# Designing a nanobody against a Psychrobacter phospholipid-binding protein

The surface this nanobody covers on its target, a phospholipid-binding protein from Psychrobacter, is a patch of beta strands bordered by loops. Valines, a methionine and a tryptophan lie among several acidic side chains.

Target sequence: MAKKVPEGQQCLNYNGKSPATPSMTVSNIPTGAESLVFVYNDVSNKRMQHGGHGIVEFALPEGATSAEVPRVFGHTYEVPVGIEMVAEYRNRKGEAGGAYKPPCSGGKNHLYTVDVQAWQGDSVLAETTVEMGRY

Starting nanobody: QVQLVESGGGLVQAGGSLRLSCAASGFPFKDYTMRWYRQAPGKEREWVAAILGGSGYTYYADSVKGRFTISRDNAKNTVYLQMNSLKPEDTAVYYCNVFVFDSGGTLRKYWGQGTQVTVSA

Predicted starting complex, target first:
């Protein structure tokens, strides 16, 4: 069955209710990973692929093989402790920016994904893509 | 080809100032977030400051807030770190950093070679 973005987790323009990144526990983190990078995408929109919805980095405790990653709220530059912005989301000229843009297609059934990368220094030790859902 | 080259380090007395530069090439500089890190002898590399592409929004580690200012000149493809009220604990090699998507859509991380900052008592 096709996963849908939960009601209220879409952008504020379409009546989102405190929308944020999905709750996520990342497991099977390779030994030696120092951080996780999350790349948020609308893969149905060329302009919003490759992190168009924001990119953040989460610092891992030394030796972590799993992590509970804090949610990042949409439409704000404020990020939780342990999170750093790698790229703000893409927006139209004059729109307010932020670390994460929630799904914002207006219900056109776009597919939203997050790429999760485990980094050590300059190397990606592992990568997976998780479907967030359609909206 | 992405390249980052830091400069402007040196020896300075406590309370003094230095301005670091990071010259960037090989990517659309104005659209990318530039970051400064530092690594003191015997310690892990730590984040210092960042300036976002596009908006130019800046943010800082608590240890440098109010003393350091990050800025960029998109016409010169250069990011700066103005360091004021320097303390001996600011002694470190300072690195600039960027994440860039390559032509195949893969996110890559790049570092410069670093520039040494030494703050004497």
């Amino acid at each position: 069955m096709a996963k849908k973005v939960p009601e209220g987790q879409q952008c504020l323009n379409y009546n989102g209710k405190s929308p944020a990144t999905p709750s996520m526990t990342v497991s099977n983190i390779p030994t030696g990973a120092e951080s996780l990078v999350f790349v948020y995408n609308d893969v149905s929109n060329k302009r919003m692929q490759h992190g168009g919805h924001g990119i953040v980095e989460f610092a891992l405790p030394e030796g972590a093989t799993s992590a509970e990653v804090p949610r990042v709220f949409g439409h704000t530059y404020e990020v939780p402790v342990g999170i750093e912005m790698v790229a703000e989301y893409r927006n139209r000229k004059g729109e307010a920016g932020g670390a994460y843009k929630p799904p914002c297609s207006g219900g056109k059934n776009h597919l939203y994904t997050v790429d999760v990368q485990a980094w050590q220094g300059d190397s990606v030790l592992a990568e997976t893509t998780v479907e967030m859902g359609r909206y | 080809q992405v390249q980052l080259v830091e400069s402007g380090g040196g020896l300075v007395q406590a309370g003094g100032s230095l301005r670091l530069s990071c010259a960037a090439s090989g990517f659309p500089f104005k659209d990318y977030t530039m970051r400064w890190y530092r690594q003191a002898p015997g310690k892990e590399r730590e984040w210092v400051a960042a300036i976002l592409g596009g908006s130019g929004y800046t943010y800082y580690a608590d240890s440098v807030k109010g003393r350091f200012t990050i800025s960029r000149d998109n016409a010169k493809n250069t990011v700066y770190l103005q360091m004021n009220s320097l303390k001996p604990e600011d002694t470190a090699v300072y690195y600039c950093n960027v994440f860039v998507f390559d032509s195949g859509g893969t996110l890559r991380k790049y570092w410069g070679q670093g520039t040494q900052v030494t703050v004497s008592a």

Every structure and effect on binding here is computed, so each is a presumably sensible estimate and not a measurement. Numbering is sequential along each chain, with no antibody scheme. All mutations are in the binder, and each design is built on and compared with the reference, the best design so far.

1. Q: What do L107I and R108K do together in CDR3? Leu107 rests against the target's Trp119, which Arg108 only grazes. A: They are predicted to impair binding severely. No reliable binding arrangement emerges, so there are no new contacts to interpret, and neither mutation can be blamed alone.

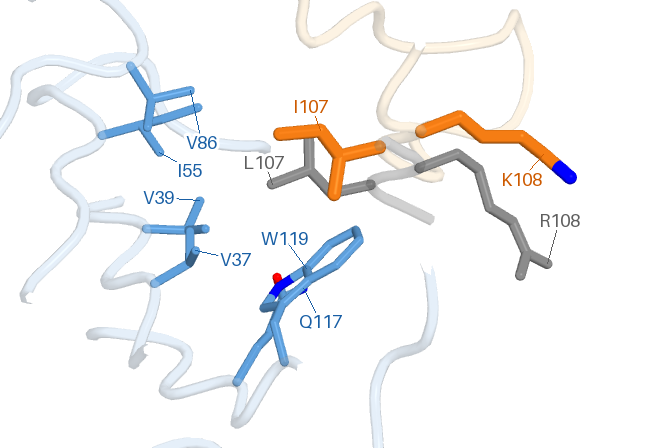
L107I and R108K near the target's Val37 and Trp119, with old side chains in gray, new ones in orange and target residues in blue. Dashes in these pictures mark polar contacts in a single prediction; a bond that most other predictions lack is treated as absent in the text.

2. Q: How does Y32N fare in CDR1, where Tyr32 has no consistent contact with the target? A: It comes out ahead in the prediction and becomes the reference. Asn32 makes no lasting contact either, so the interface does not explain the gain.

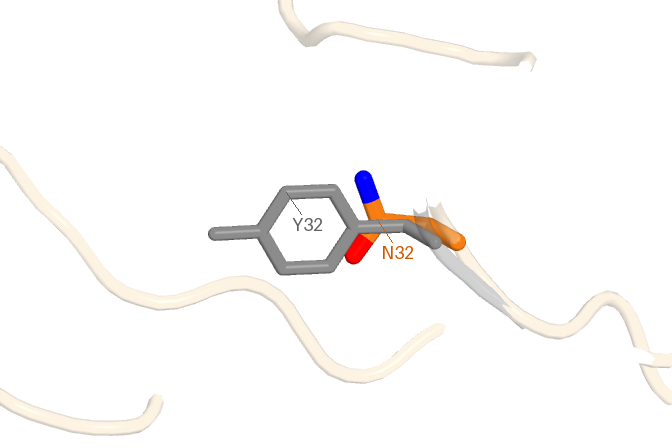
Y32N, with no target residue near enough to be drawn.

3. Q: What happens with G53E in CDR2, where Gly53 lightly brushes the target's Glu88? A: The mutation is predicted to impair binding. Glu53 puts a negative charge beside that glutamate, making repulsion the likely cause. Farther away, the binder's Tyr37 loses its hydrogen bond to the target's Glu84.

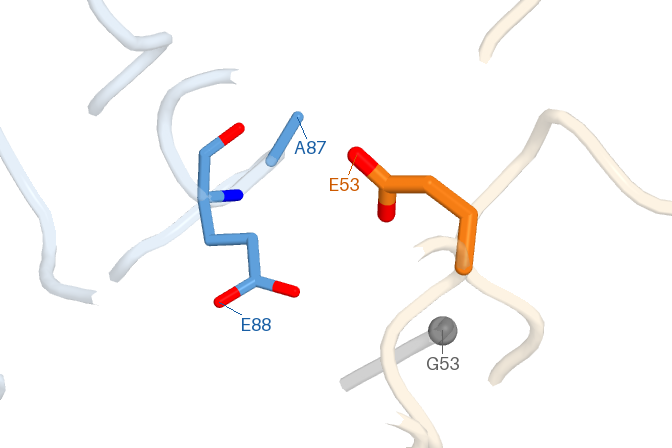
G53E beside the target's Ala87 and Glu88.

4. Q: Ser55 in CDR2 hydrogen-bonds to the target's Glu88 through both backbone and side chain. What does S55A do? A: It falls far behind in the prediction. The backbone bond survives, but the hydroxyl's bond is gone, and the binder's Tyr57 and Tyr59 both lose contacts with the target's Met85. A hydroxyl suits an acidic partner, and here it probably helps seat the loop.

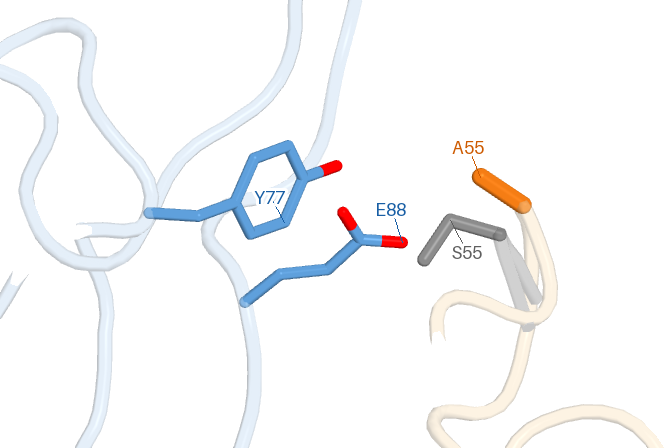
S55A with the target's Tyr77 and Glu88.

5. Q: What about F29V in CDR1 with R108E in CDR3? Phe29 has no stable target contact, and Arg108 just skims the target's Trp119. A: Predicted binding is strongly impaired. Val29 and Glu108 touch the target as little as their predecessors did, so direct contacts offer no explanation. Phe29 may support its own loop, or an added negative charge may suit this acidic surface poorly.

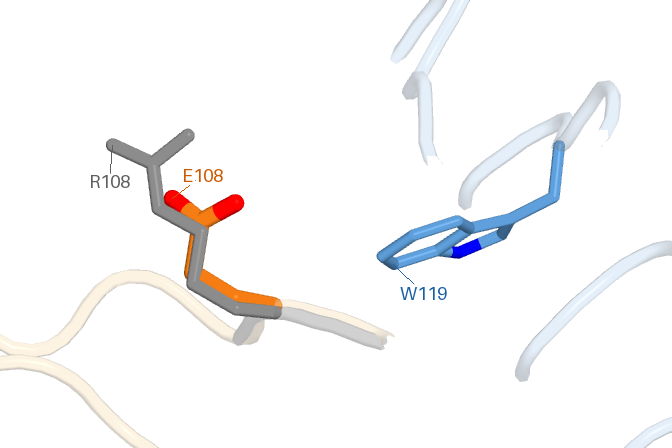
R108E next to the target's Trp119.

6. Q: Leu52 in CDR2 lies against the target's Tyr77, Met85 and Glu88. How does L52V compare? A: This design comes out behind in the prediction. Of those partners, Val52 keeps only Glu88. Valine is a carbon shorter than leucine and probably cannot reach far enough for hydrophobic contact with the target's Met85.

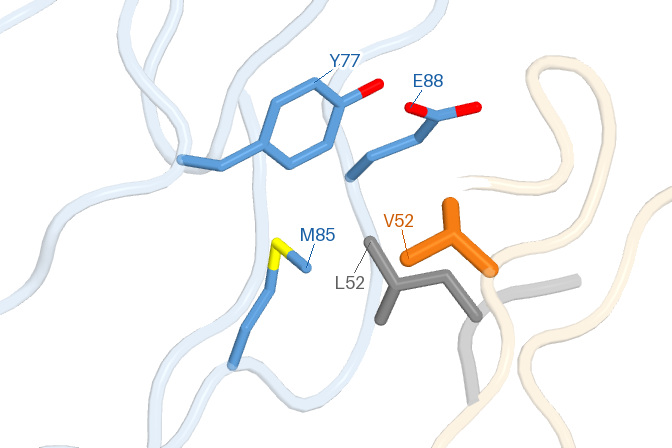
L52V among the target's Tyr77, Met85 and Glu88.

7. Q: What follows from Y57T, which replaces a CDR2 ring that leans on the target's Tyr77 and Met85? A: It is predicted to impair binding greatly. Thr57 hardly reaches Tyr77 and leaves Met85, while the binder's Tyr59 loses its hydrogen bond to that methionine's backbone. A small polar side chain seems unable to cover this nonpolar patch as the ring does.

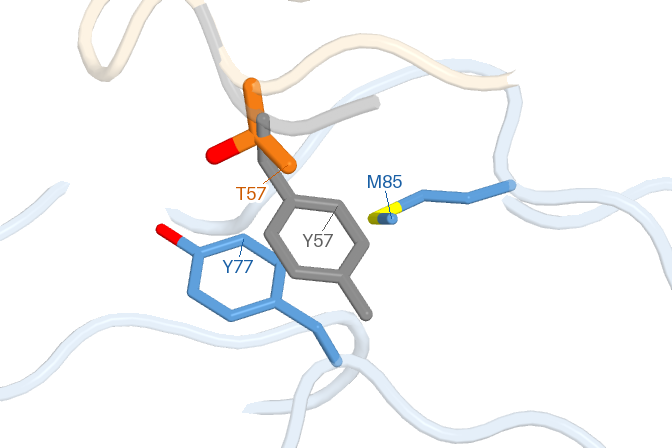
Y57T facing the target's Tyr77 and Met85.

8. Q: Gly54 in CDR2 makes only glancing contact with the target's Glu88. What is the effect of G54A? A: The prediction puts it behind the reference. Ala54 gains a backbone hydrogen bond to that glutamate and nothing is lost elsewhere, so the contacts leave the setback unexplained.

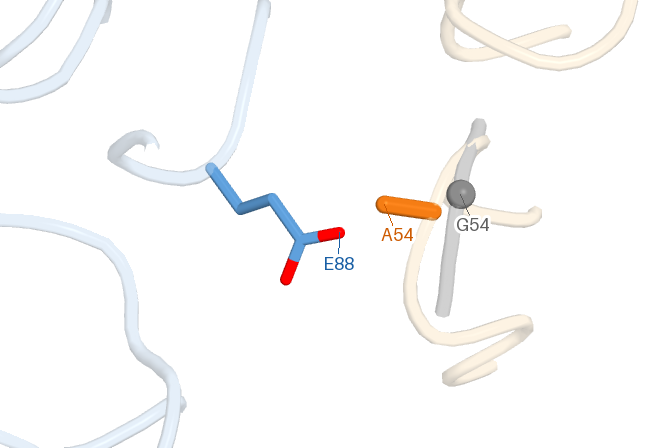
G54A near the target's Glu88.

9. Q: Phe99 in CDR3 sits against the target's Val37, Glu57, Val86 and Trp119. What does F99K do? A: Predicted binding is essentially unchanged, and the reference stays. Lys99 only brushes Glu57 and Val86. Other contacts shift: the binder's Arg35 loses its salt bridge to the target's Glu57 but bonds to the backbone of the target's Met85. Such shifts may compensate, or the ring may matter less than its contacts suggest.

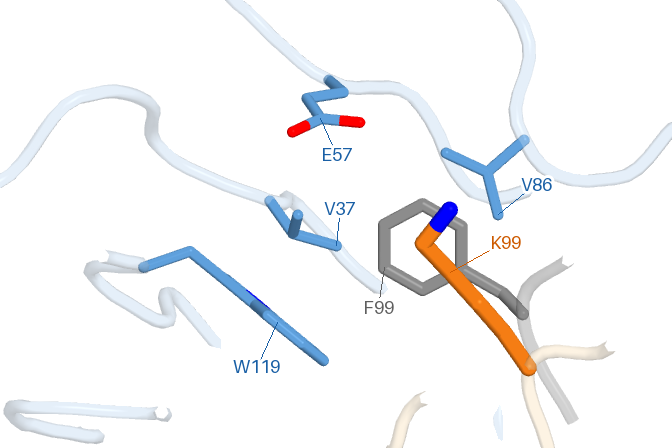
F99K with the target's Val37, Glu57, Val86 and Trp119.

10. Q: How do G54S and Y59L fare together in CDR2? Gly54 grazes the target's Glu88, while Tyr59 rests on the target's Met85 and hydrogen-bonds to its backbone. A: The pair comes out about level in the prediction and is not kept. Ser54 gains a hydrogen bond to Glu88. Leu59 still touches Met85 but loses the backbone bond, and the binder's Tyr57 slips off that methionine. A gain may offset a loss, though neither mutation is tested alone.

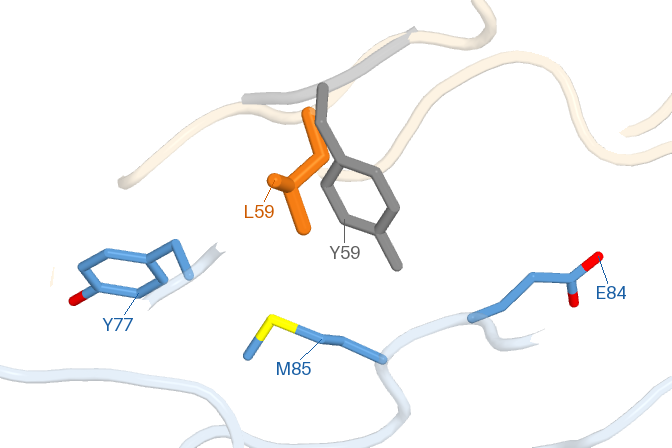
Y59L beside the target's Tyr77, Glu84 and Met85.

11. Q: What if F99Y adds a hydroxyl to the CDR3 ring that meets the target's Val37, Glu57, Val86 and Trp119? A: The prediction shows no real change, so Phe99 stays. Tyr99 hydrogen-bonds to Glu57 and still covers Val86 and Trp119, but it leaves Val37, and the binder's Leu107 loses its contact with the tryptophan. Taken with F99K, this suggests a tolerant position.

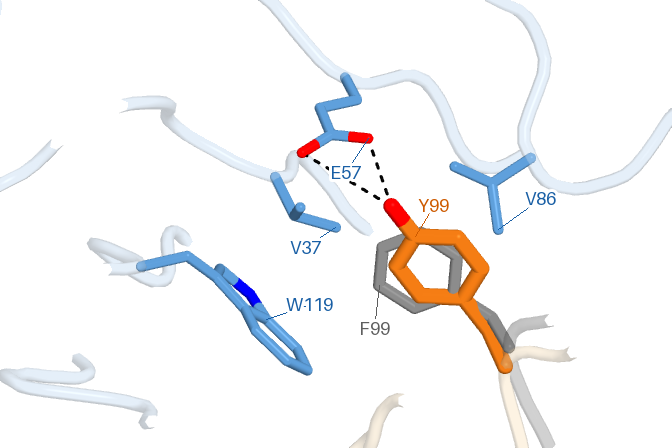
F99Y amid the target's Val37, Glu57, Val86 and Trp119.

12. Q: What does G54N do in CDR2, where the glycine just reaches the target's Glu88? A: It is predicted to impair binding. Asn54 touches that glutamate just as faintly, and its amide finds no hydrogen-bond partner on the target. The contacts give no clear cause.

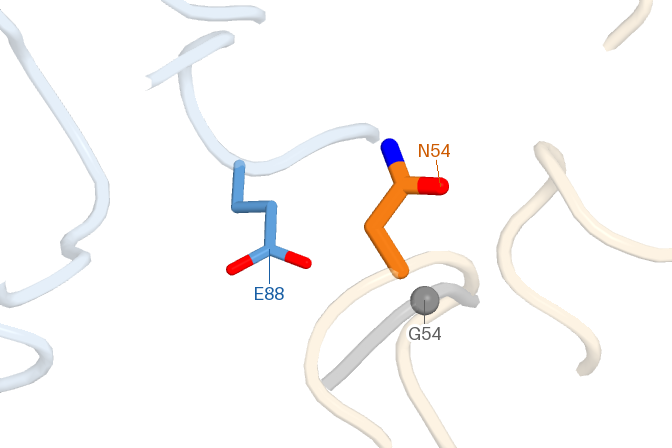
G54N alongside the target's Glu88.

13. Q: How do L52M and G54K work together in CDR2? Leu52 contacts the target's Tyr77, Met85 and Glu88, and Gly54 skims the last of these. A: They are predicted to improve binding, and both join Y32N in the reference. Met52 lies against Met85 and Glu88. Lys54 makes a backbone hydrogen bond to Glu88 and bonds to the side chain and backbone of the target's Asn91, while the binder's Ser55 gains a bond to the target's Tyr77. Lysine's reach plausibly opens up a new polar site while methionine preserves the Met85 contact that valine loses, but the credit belongs to the pair.

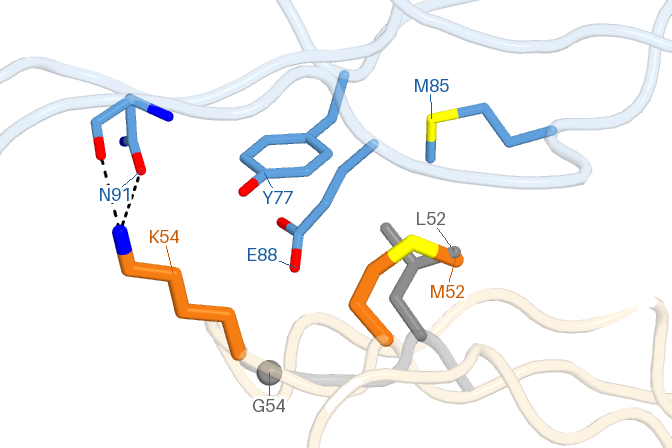
L52M and G54K with the target's Tyr77, Met85, Glu88 and Asn91.

14. Q: Leu107 in CDR3 presses on the target's Trp119. What comes of L107K? A: The design lands far behind in the prediction. Lys107 scarcely meets the tryptophan, the binder's Phe101 leaves the target's His50, and the binder's Lys109 loses its bond to the backbone of the target's Gly121. A charged side chain probably suits this nonpolar spot poorly and unsettles the rest of the loop.

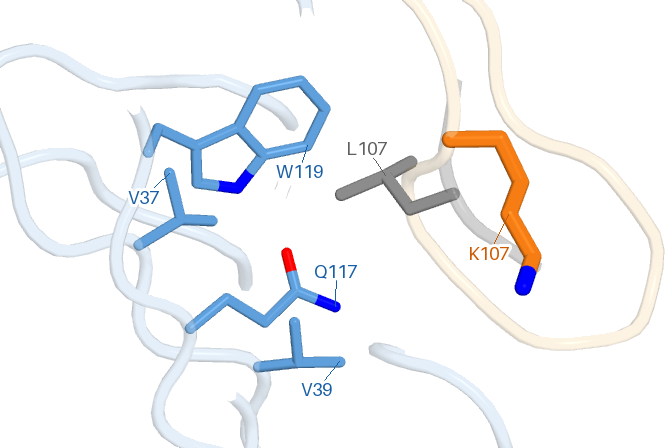
L107K near the target's Val37, Val39, Gln117 and Trp119.

15. Q: What about K54N in CDR2 with K109Q in CDR3? Lys54 bonds to the target's Glu88 and Asn91, while Lys109 lies along the target's Trp119 and bonds to its Gly121 backbone. A: The pair is predicted to impair binding sharply. Asn54 keeps the backbone bond to Glu88 but loses Asn91. Gln109 retains the lysine's contacts, although the binder's Trp111 loses its bond to the target's Asp122. Shorter reach at position 54 and less positive charge facing an acidic surface may both contribute.

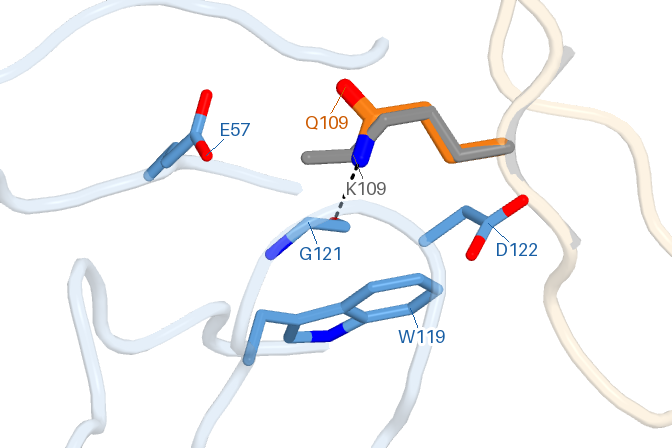
K109Q with the target's Glu57, Trp119, Gly121 and Asp122.

16. Q: Phe101 in CDR3 touches the target's His50 and Ile55. How does F101L compare? A: It comes out ahead in the prediction and is carried into the reference. Leu101 keeps only His50, but the binder's Phe99 regains the target's Val37 and Glu57, and the binder's Tyr59 replaces its Tyr37 in bonding to the target's Glu84. The smaller side chain may let neighboring residues settle more closely.

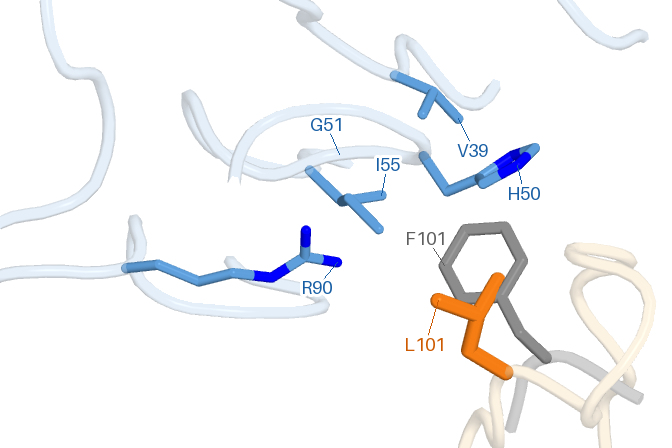
F101L near the target's Val39, His50, Ile55 and Arg90.

17. Q: What do R108I and K109Y do in CDR3? Arg108 brushes the target's Trp119. Lys109 rests on that ring, forms a salt bridge with the target's Glu57 and bonds to its Gly121 backbone. A: Predicted binding is severely impaired. The complex cannot be modelled with confidence, so the new contacts are unknown. Removing both positive charges is a plausible cause, but the mutations' effects cannot be separated.

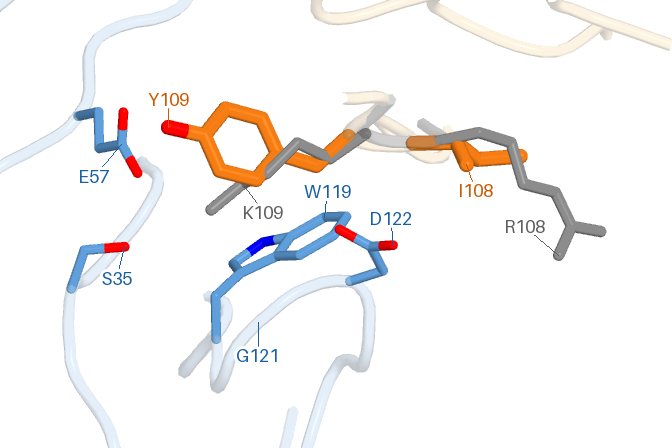
R108I and K109Y laid onto the reference's pose, with the target's Glu57, Trp119, Gly121 and Asp122.

18. Q: Tyr57 in CDR2 spans the target's Tyr77 and Met85. What is the effect of Y57M? A: It comes out far behind in the prediction. Met57 holds on to Tyr77 but not Met85. New contacts appear elsewhere, yet the binder's Lys54, Ser55 and Tyr59 each lose a hydrogen bond. Since threonine also fares badly, the ring's broad, rigid shape probably matters more than hydrophobicity alone.

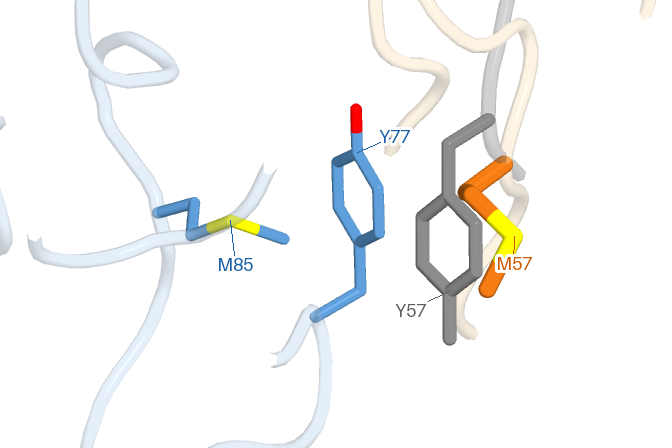
Y57M beside the target's Tyr77 and Met85.

The best design overall carries Y32N, L52M, G54K and F101L. It comes out far ahead of the starting nanobody in the prediction, and its interface is modelled with confidence.

Final sequence: QVQLVESGGGLVQAGGSLRLSCAASGFPFKDNTMRWYRQAPGKEREWVAAIMGKSGYTYYADSVKGRFTISRDNAKNTVYLQMNSLKPEDTAVYYCNVFVLDSGGTLRKYWGQGTQVTVSA

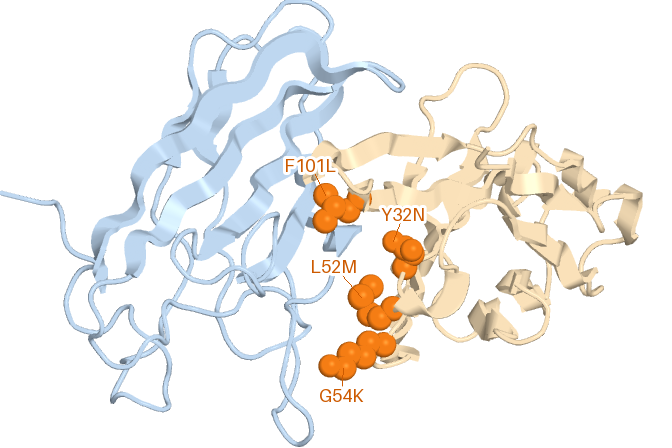
The whole final complex, with the target in pale blue, the binder in pale orange and side chains that differ from the start as orange spheres.

So what does this target want from a binder? The predictions favor a CDR2 fitted closely to the target's Tyr77, Met85 and Glu88. On the binder, that means a tyrosine ring at 57, a serine hydroxyl at 55 and a nonpolar side chain at 52 long enough to reach the target's methionine. Met52 is favored together with Lys54, which extends to the target's Asn91.

In CDR3, the predictions favor leucine at 107 against the target's Trp119, and leucine over phenylalanine at 101 beside the target's His50. The binder's Arg108 and Lys109 look worth keeping, though they are only ever changed alongside another residue. Position 99 accepts phenylalanine, tyrosine or lysine, and asparagine is preferred to tyrosine at 32 in CDR1, for no visible reason.

The changes to avoid, by these predictions, are an acidic residue next to the target's Glu88, lysine at binder position 107, and loss of the ring at 57 or the hydroxyl at 55. Alanine and asparagine at 54 are disfavored too, and every design that gives up a positive charge falls far behind in predicted binding to this acidic surface.